# A nanobody against a helix-turn-helix protein from Orbaceae

The surface this nanobody covered was made of two helical stretches, a short loop and a C-terminal tail, with greasy side chains lying among acidic ones. It belonged to a helix-turn-helix domain-containing protein from Orbaceae. Every structure and binding effect here was computed, not measured.

Target: MINDESNISRLITMSELQEMTQLCRNTLMSLADKGEFHVYKLGKRRIAFKLEEIEDWLTRCKVKLS

Starting nanobody: QVQLQESGGGLVQAGGSLRLSCAKSGRTSSLYTDGWFRQAPGKEREFVAAILKFGDITNYADSVKGRFTILRDKGMNTAYLQMNSLEPEDTAVYYCAASRSIFMTPANVNFWGQGTQVTVSS

Predicted structure:
């Protein structure tokens, strides 16, 4: 019936986000505290991020690729 | 494991055009930036173009701006370099590159292709 399965948000880990952005944990947590994107808890001690939110944040930052 | 395969290189006269392709295979879901570098004989490998998966944000070396366009398909497993108004100085081996980071520098490249020769004759 519904044909659009490509819209499912992907979760990524802190380690993947650090590799993606080259930013340390403290900086990424500070950005989340400011509301640039959200931290999602997976169970009691694990966190994740929504890739869609990270994409939106990076688009707002006018990132230079090189 | 990820493999990159370039195609589309060859010999072309000055003023002509070529389109290079870079097909990616393997586990590509965590690759966020595609790019192209080139290396002329006796020179260091230099950045040409990059495209970020998100929002199709692009960057180009000054020497190719306005002449080259980096593109990707909807599946994001193939990147292209459209090269127009080619000059003899564009002669080089062209390498595609992919990265898990949003930056396309040699230090951030996770996977390189084997290279394809582009030769621009006068």
């Amino acid at each position: 019936m519904i044909n659009d399965e490509s819209n499912i948000s992907r979760l990524i880990t802190m380690s993947e986000l650090q590799e993606m952005t080259q930013l340390c944990r403290n900086t990424l947590m500070s950005l989340a505290d400011k509301g640039e994107f959200h931290v999602y808890k997976l169970g009691k001690r694990r966190i994740a991020f929504k890739l869609e939110e990270i994409e939106d944040w990076l688009t707002r930052c006018k990132v230079k690729l090189s | 494991q990820v493999q990159l395969q370039e195609s589309g290189g060859g010999l072309v006269q000055a003023g002509g055009s070529l389109r290079l392709s870079c097909a990616k295979s393997g586990r590509t879901s965590s690759l966020y930036t595609d790019g192209w570098f080139r290396q002329a004989p006796g020179k260091e490998r230099e950045f040409v173009a990059a495209i970020l998966k998100f929002g199709d944000i692009t960057n180009y070396a000054d020497s190719v701006k306005g002449r080259f366009t980096i593109l990707r398909d909807k599946g994001m497993n193939t990147a292209y370099l459209q090269m127009n108004s080619l000059e003899p100085e564009d002669t080089a081996v062209y390498y595609c590159a992919a990265s898990r980071s949003i930056f396309m520098t040699p230090a951030n490249v996770n996977f390189w292709g084997q290279g394809t020769q582009v030769t621009v004759s006068s």

Numbering runs sequentially along each chain, without an antibody scheme. Mutations always refer to the nanobody. Each step was compared with the template, the best design up to that point.

## CDR2 and CDR3 along the helices and tail

Step 1 combined I51V, G55L and I57T in CDR2 with R100P in CDR3, and scored far below the starting template. The CDR2 residues had only grazed the target, while R100 had formed a salt bridge with target E19. Proline removes that charge and restricts the backbone, which may have mattered, but the variant could not be placed reliably.

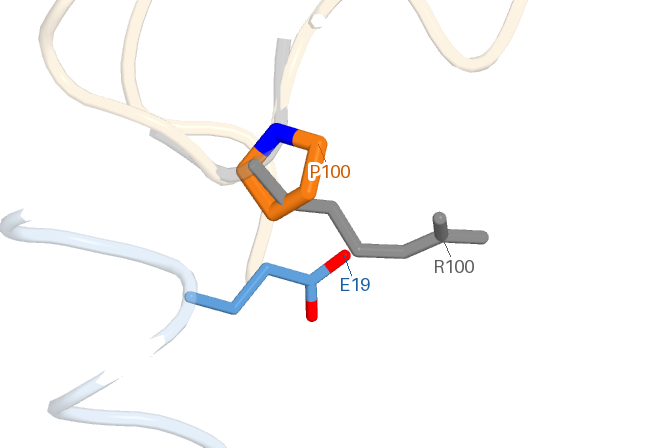
R100P near target E19, with the old side chain gray, the new one orange and target residues blue. Dashes in these pictures mark polar contacts in a single prediction; some don't hold up in repeat predictions, and the text doesn't count them.

With A50S and L52F in CDR2 and M104W in CDR3, step 2 was predicted to bind much worse. F52 reached target L58 as well as L65, but S50 lost its contact with L65, and W104 lacked the backbone hydrogen bond M104 had made to it. The nanobody's F103 also left L65, suggesting a looser hold on the tail.

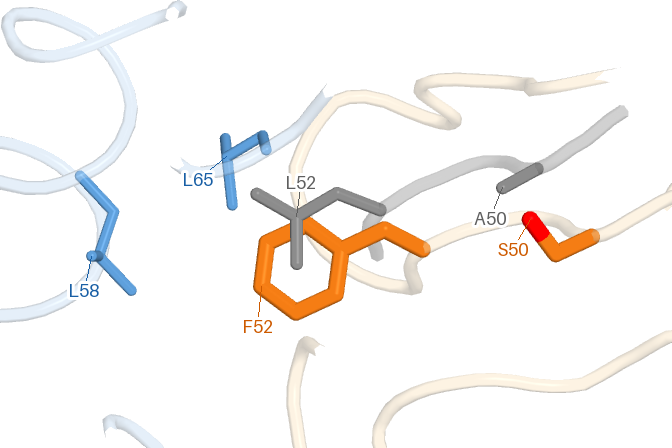
L52F and A50S with target L58 and L65.

Step 3 made I57F and N59R in CDR2 and F103W and N110D in CDR3, and predicted affinity decreased sharply. F57 gained target T59 and K62, while R59 and W103 hydrogen-bonded to the backbone of target L65 and T21, respectively. However, the nanobody's S29 and M104 lost their backbone hydrogen bonds, and D110 put negative charge near target E19. Those costs may have outweighed the gains.

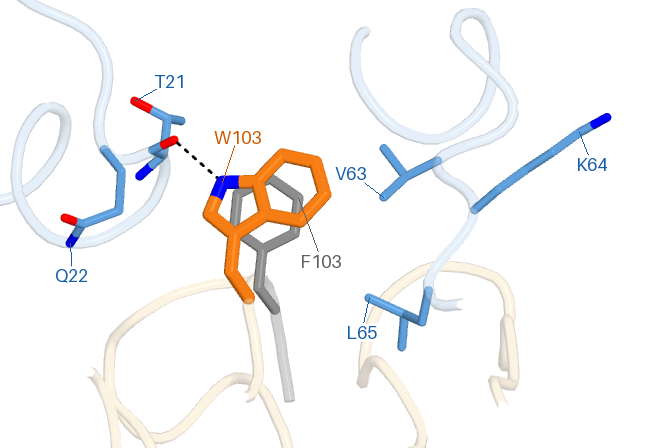
F103W with target T21, Q22, V63, K64 and L65.

## The tip of CDR3

Step 4 brought S29T in CDR1 together with N59L, S101G and I102T, and scored far below the template, without a dependable binding position. I102 had rested against target M20, L58 and V63, and N59 had hydrogen-bonded to target S66. Polar threonine plausibly suited that greasy patch poorly, and leucine's side chain cannot hydrogen-bond.

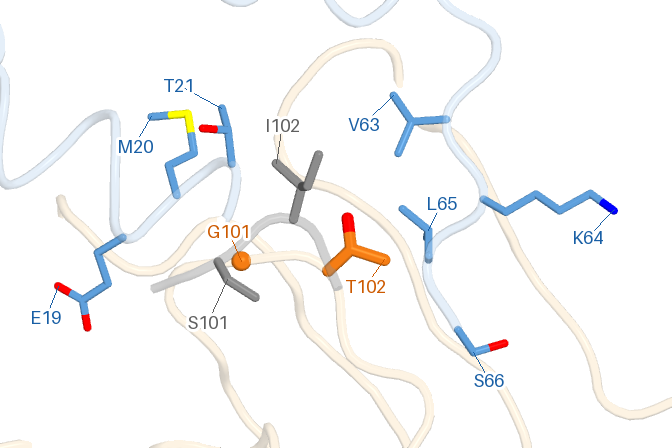
I102T and S101G laid onto the earlier design's pose, near target E19, M20, T21 and V63 to S66.

Step 5 paired S29T and S101G with F103I and was predicted to bind worse. T29 lost the backbone hydrogen bond to target R10, while position 101 remained marginal. Where F103 had leaned on target Q22 and L65, I103 only brushed the tail, perhaps lacking the ring's reach.

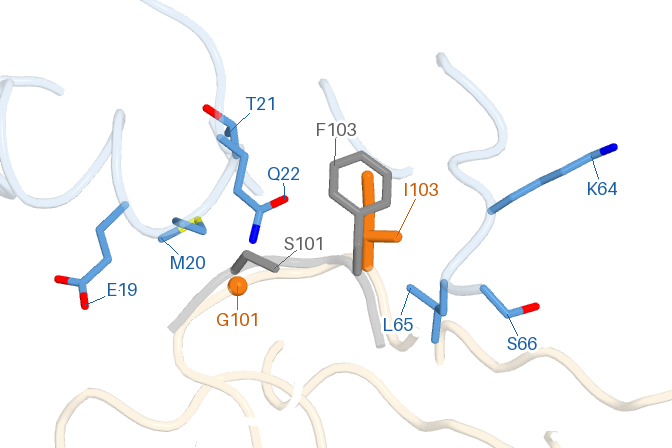
F103I and S101G with target E19 to Q22 and K64 to S66.

After F54L in CDR2 and F103S and M104S in CDR3, predicted affinity decreased steeply in step 6. F54 had covered target M20, L51, E55 and L58, while F103 and M104 had met the tail. Shrinking them together may have removed too much contact surface, though no trustworthy complex emerged to confirm it.

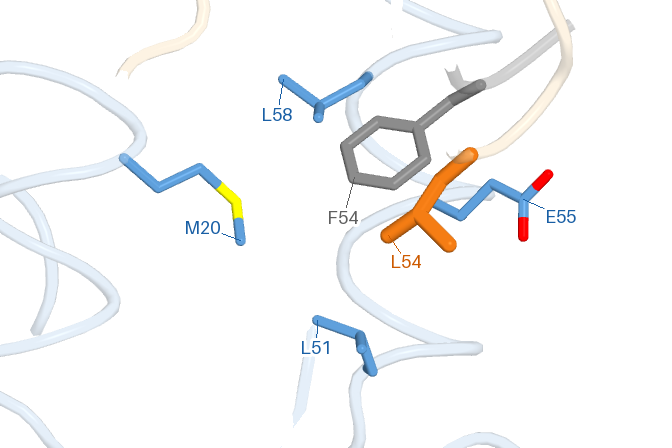
F54L with target M20, L51, E55 and L58.

Step 7 tried S30G in CDR1 with L52R, I102V and M104L, and scored far lower, with its placement uncertain. S30 had been peripheral, but L52 had lain against target L65. A charged arginine there, plus a shorter side chain facing target M20, could have weakened the hydrophobic fit.

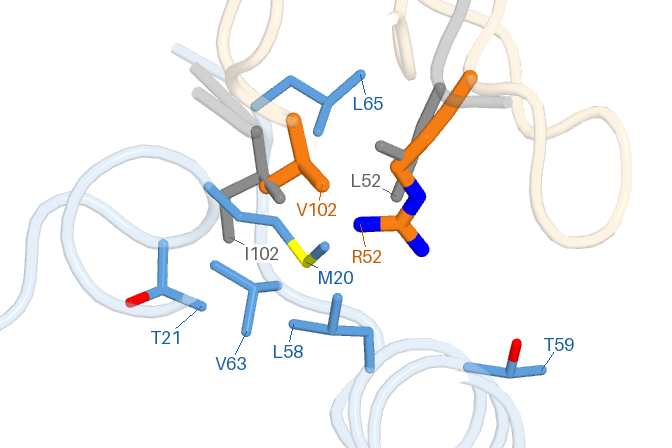
I102V and L52R near target M20, T21, L58, T59, V63 and L65.

## CDR2 and the residues around it

L52M, N59Q and S101M made up step 8, which was predicted to bind much worse and gave no credible pose. L52 and N59 had both touched target L65, and S101 had skimmed target E19, M20 and Q22. The longer replacements may have crowded these sites, but the contacts did not settle it.

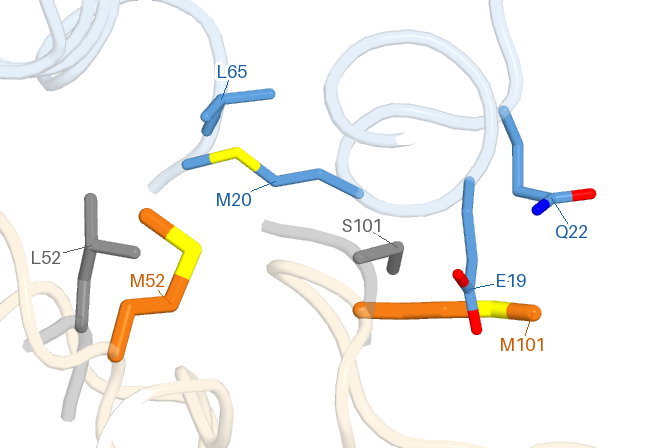
S101M and L52M near target E19, M20, Q22 and L65.

Step 9 introduced I51K and F54L in CDR2 and R100T and N108Q in CDR3, and predicted affinity decreased greatly. I51 and N108 had hardly met the target, whereas F54's ring and R100's charge had engaged its helices. With no reliable complex, the cause stayed open.

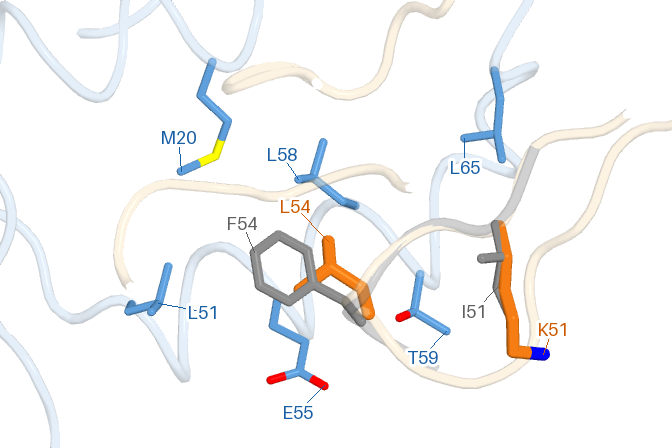
F54L and I51K laid onto the earlier design's pose, near target M20, L51, E55, L58, T59 and L65.

Step 10, carrying I57P, I102T and F103M, scored far below the template and could not be positioned with confidence. Threonine again replaced the isoleucine facing target M20, and the ring beside target Q22 was gone. Proline might also have distorted CDR2.

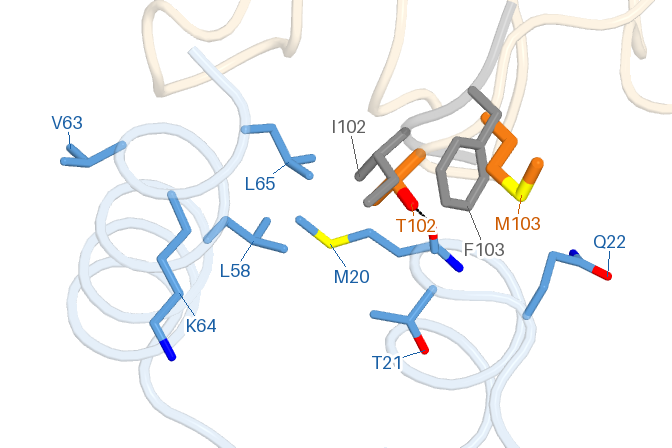
I102T and F103M near target M20 to Q22, L58 and V63 to L65.

For I51V, L52T and R100Q in step 11, the design was predicted to bind far worse, and its pose was unresolved. Threonine offers target L65 less nonpolar surface than leucine, and glutamine cannot form a salt bridge with target E19. Either could have contributed.

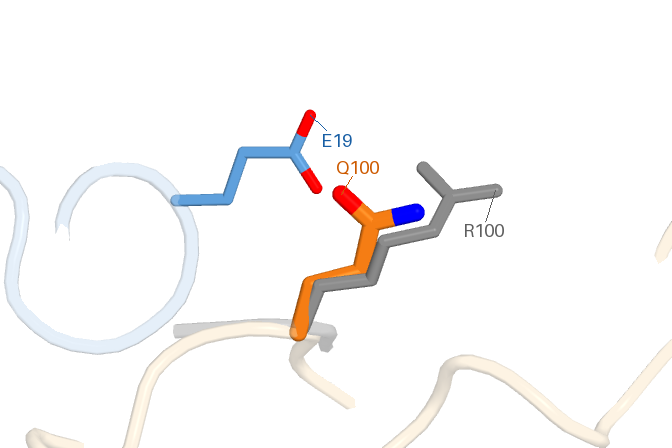
R100Q near target E19.

## The acidic helix face and the Q22 loop

Step 12 combined Y32W in CDR1 with F54N, G55K and N110T, and scored above the template, so all four were carried forward. W32 kept tyrosine's contacts with target M20 and L51 but not its hydrogen bonds to target R10 and E16. N54 traded the ring's broad packing for a hydrogen bond to target E55. K55, where glycine had offered little, lay along E55 and formed a salt bridge with target D56. T110 stayed clear of the target.

The nanobody's I57 and N59 also gained contacts along the tail, while R100 lost its salt bridge. A better match to the acidic helix plausibly helped, though no mutation was tested alone. Evidently neither the F54 ring nor that salt bridge was indispensable.

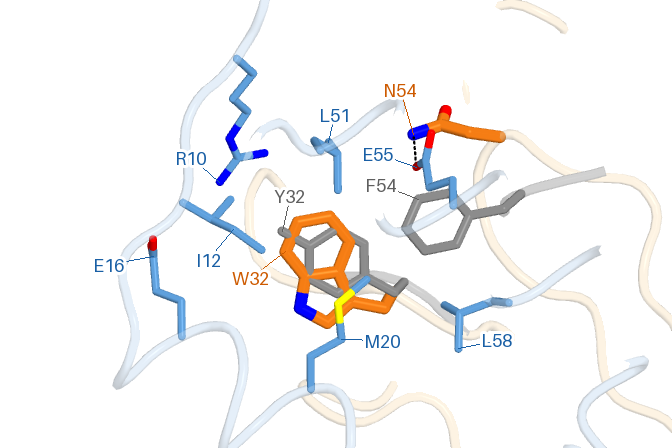
Y32W and F54N with target R10, I12, E16, M20, L51, E55 and L58.

Step 13 made N54W, F103N and N108L, and predicted affinity decreased sharply from the new template. W54 reached target M20 and L58 but gave up the hydrogen bond to target E55, and neighboring K55 lost its salt bridge. N103 had only glancing contacts, and L108 touched target Q22 without the hydrogen bond N108 had made in the template. The added hydrophobic bulk apparently did not repay these losses.

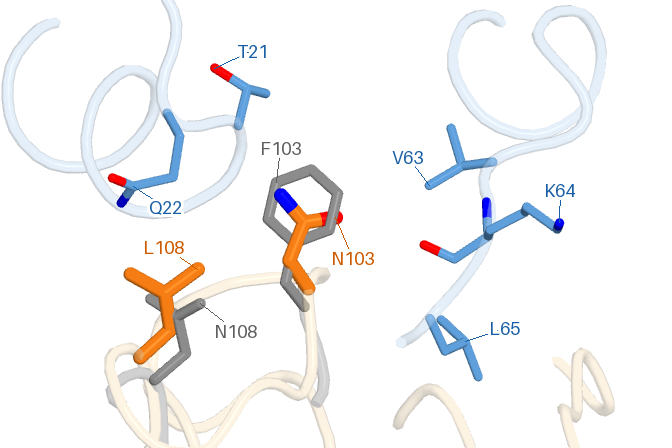
F103N and N108L with target T21, Q22 and V63 to L65.

With A50V, R100L and S101Y, step 14 scored far lower and yielded no convincing complex. A50 had sat against target L65, R100 against target E19, and S101 against target M20 and Q22. Valine and tyrosine may have been too large for these spots.

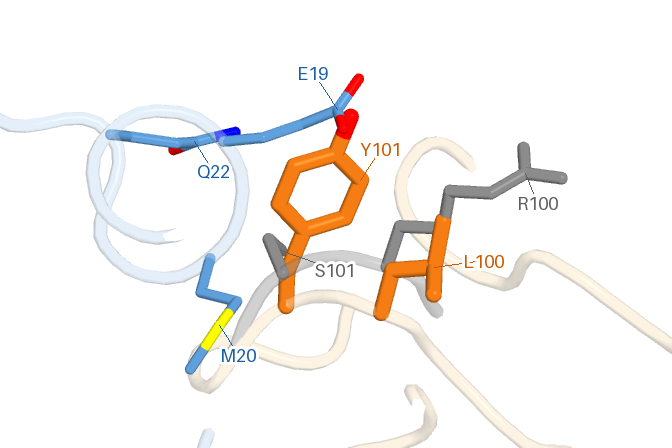
S101Y and R100L near target E19, M20 and Q22.

Step 15 tested W32F, K55G, I57L and N108A, and was predicted to bind worse. F32 preserved the contacts with target M20 and L51, and L57 kept target V63 and L65 but lost T59. G55 and A108 gave up the salt bridge to target D56 and the hydrogen bond to target Q22, a plausible source of the decline.

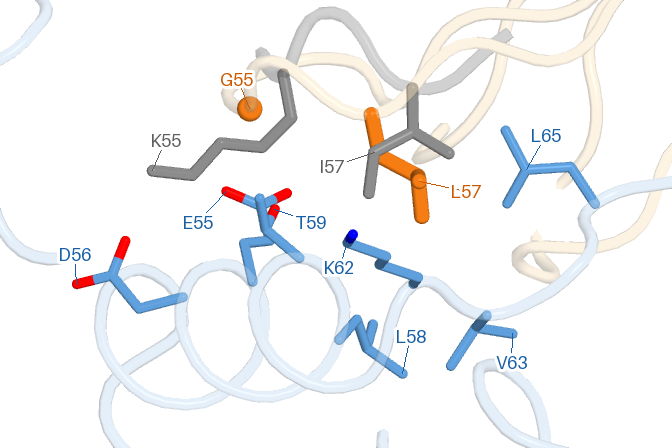
I57L and K55G with target E55, D56, L58, T59, K62, V63 and L65.

In step 16, W32Y came with N54D and T58L in CDR2, and predicted affinity increased, making this the template. Y32 still covered target M20 and L51, D54 lost the hydrogen bond to target E55, and the nanobody's L58 was as marginal as the threonine before it. These contacts did not explain the gain, but a rearrangement of CDR2 might. K53 took over the salt bridge to target D56 from K55, the nanobody's own D56 met target T59, and I57 reached target L58.

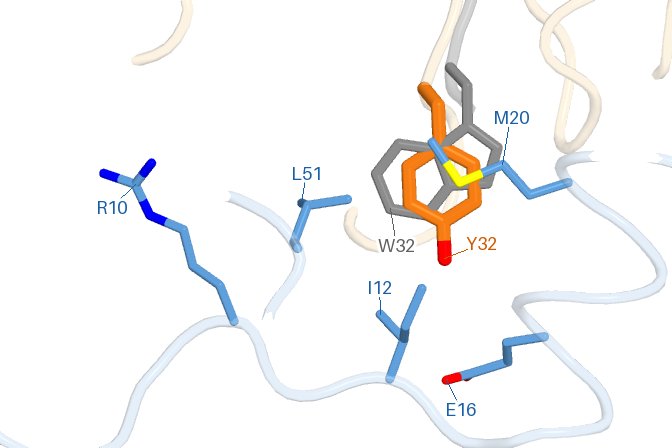
W32Y with target R10, I12, E16, M20 and L51.

## Around L65 in the tail

Step 17 applied L52N, F103Y and M104V, and scored far below that template, with no dependable pose. L52 had pressed against target L65, M104 had paired with its backbone, and F103 had rested on target Q22. Polar asparagine may have suited L65 poorly, though the other mutations could share responsibility.

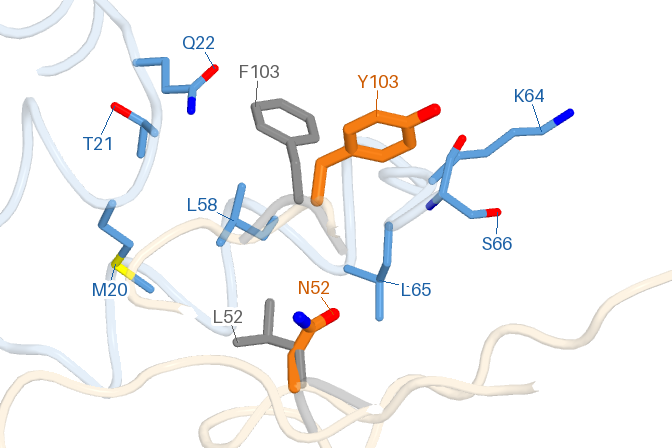
F103Y and L52N laid onto the earlier design's pose, near target M20 to Q22, L58 and K64 to S66.

Step 18 joined T33F in CDR1 to D56W and N59S in CDR2, and was predicted to bind much worse. F33 reached target M20 and L65, which threonine had at most grazed, but W56 only skimmed target T59. S59 lost target K64 and the hydrogen bond to the L65 backbone. Elsewhere, L52 left target L65, K53 lost its salt bridge, and D54 came close to the like-charged target E55. CDR2 appeared to have shifted unfavorably.

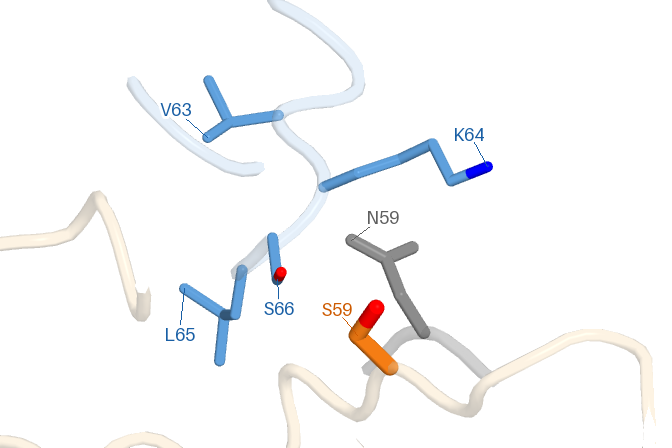
N59S with target V63 to S66.

## What the target wants

The best design overall came from step 16. It scored far above the start, had a confidently modelled interface, and carried the net mutations F54D, G55K, T58L and N110T.

Final nanobody: QVQLQESGGGLVQAGGSLRLSCAKSGRTSSLYTDGWFRQAPGKEREFVAAILKDKDILNYADSVKGRFTILRDKGMNTAYLQMNSLEPEDTAVYYCAASRSIFMTPANVTFWGQGTQVTVSS

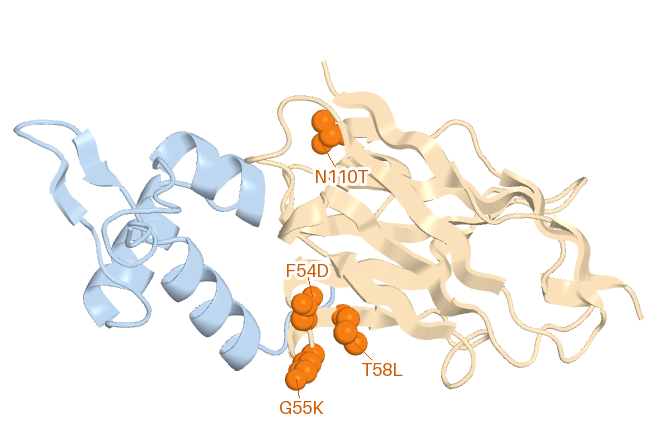
The final complex, with the target pale blue, the nanobody pale orange and side chains that differ from the start as orange spheres.

Because mutations always came in groups, these preferences are inferences. On the helices, the predictions favored an aromatic at nanobody position 32 over target M20 and L51, isoleucine at 102 against target M20 and L58, and a CDR2 lysine within reach of target D56. Nanobody R100 lay against target E19, while F103 and N108 offered target Q22 a ring and a hydrogen bond.

At the tail, they favored surrounding target L65 with a small A50 and aliphatic L52 and I57, with nanobody N59 and M104 hydrogen-bonding to its backbone and framework F47 meeting target S66.

The predictions disfavored designs with polar residues at nanobody positions 52 or 102, any tested replacement of R100, F103 or M104, or added bulk that came at the expense of backbone hydrogen bonds or the salt bridge to target D56.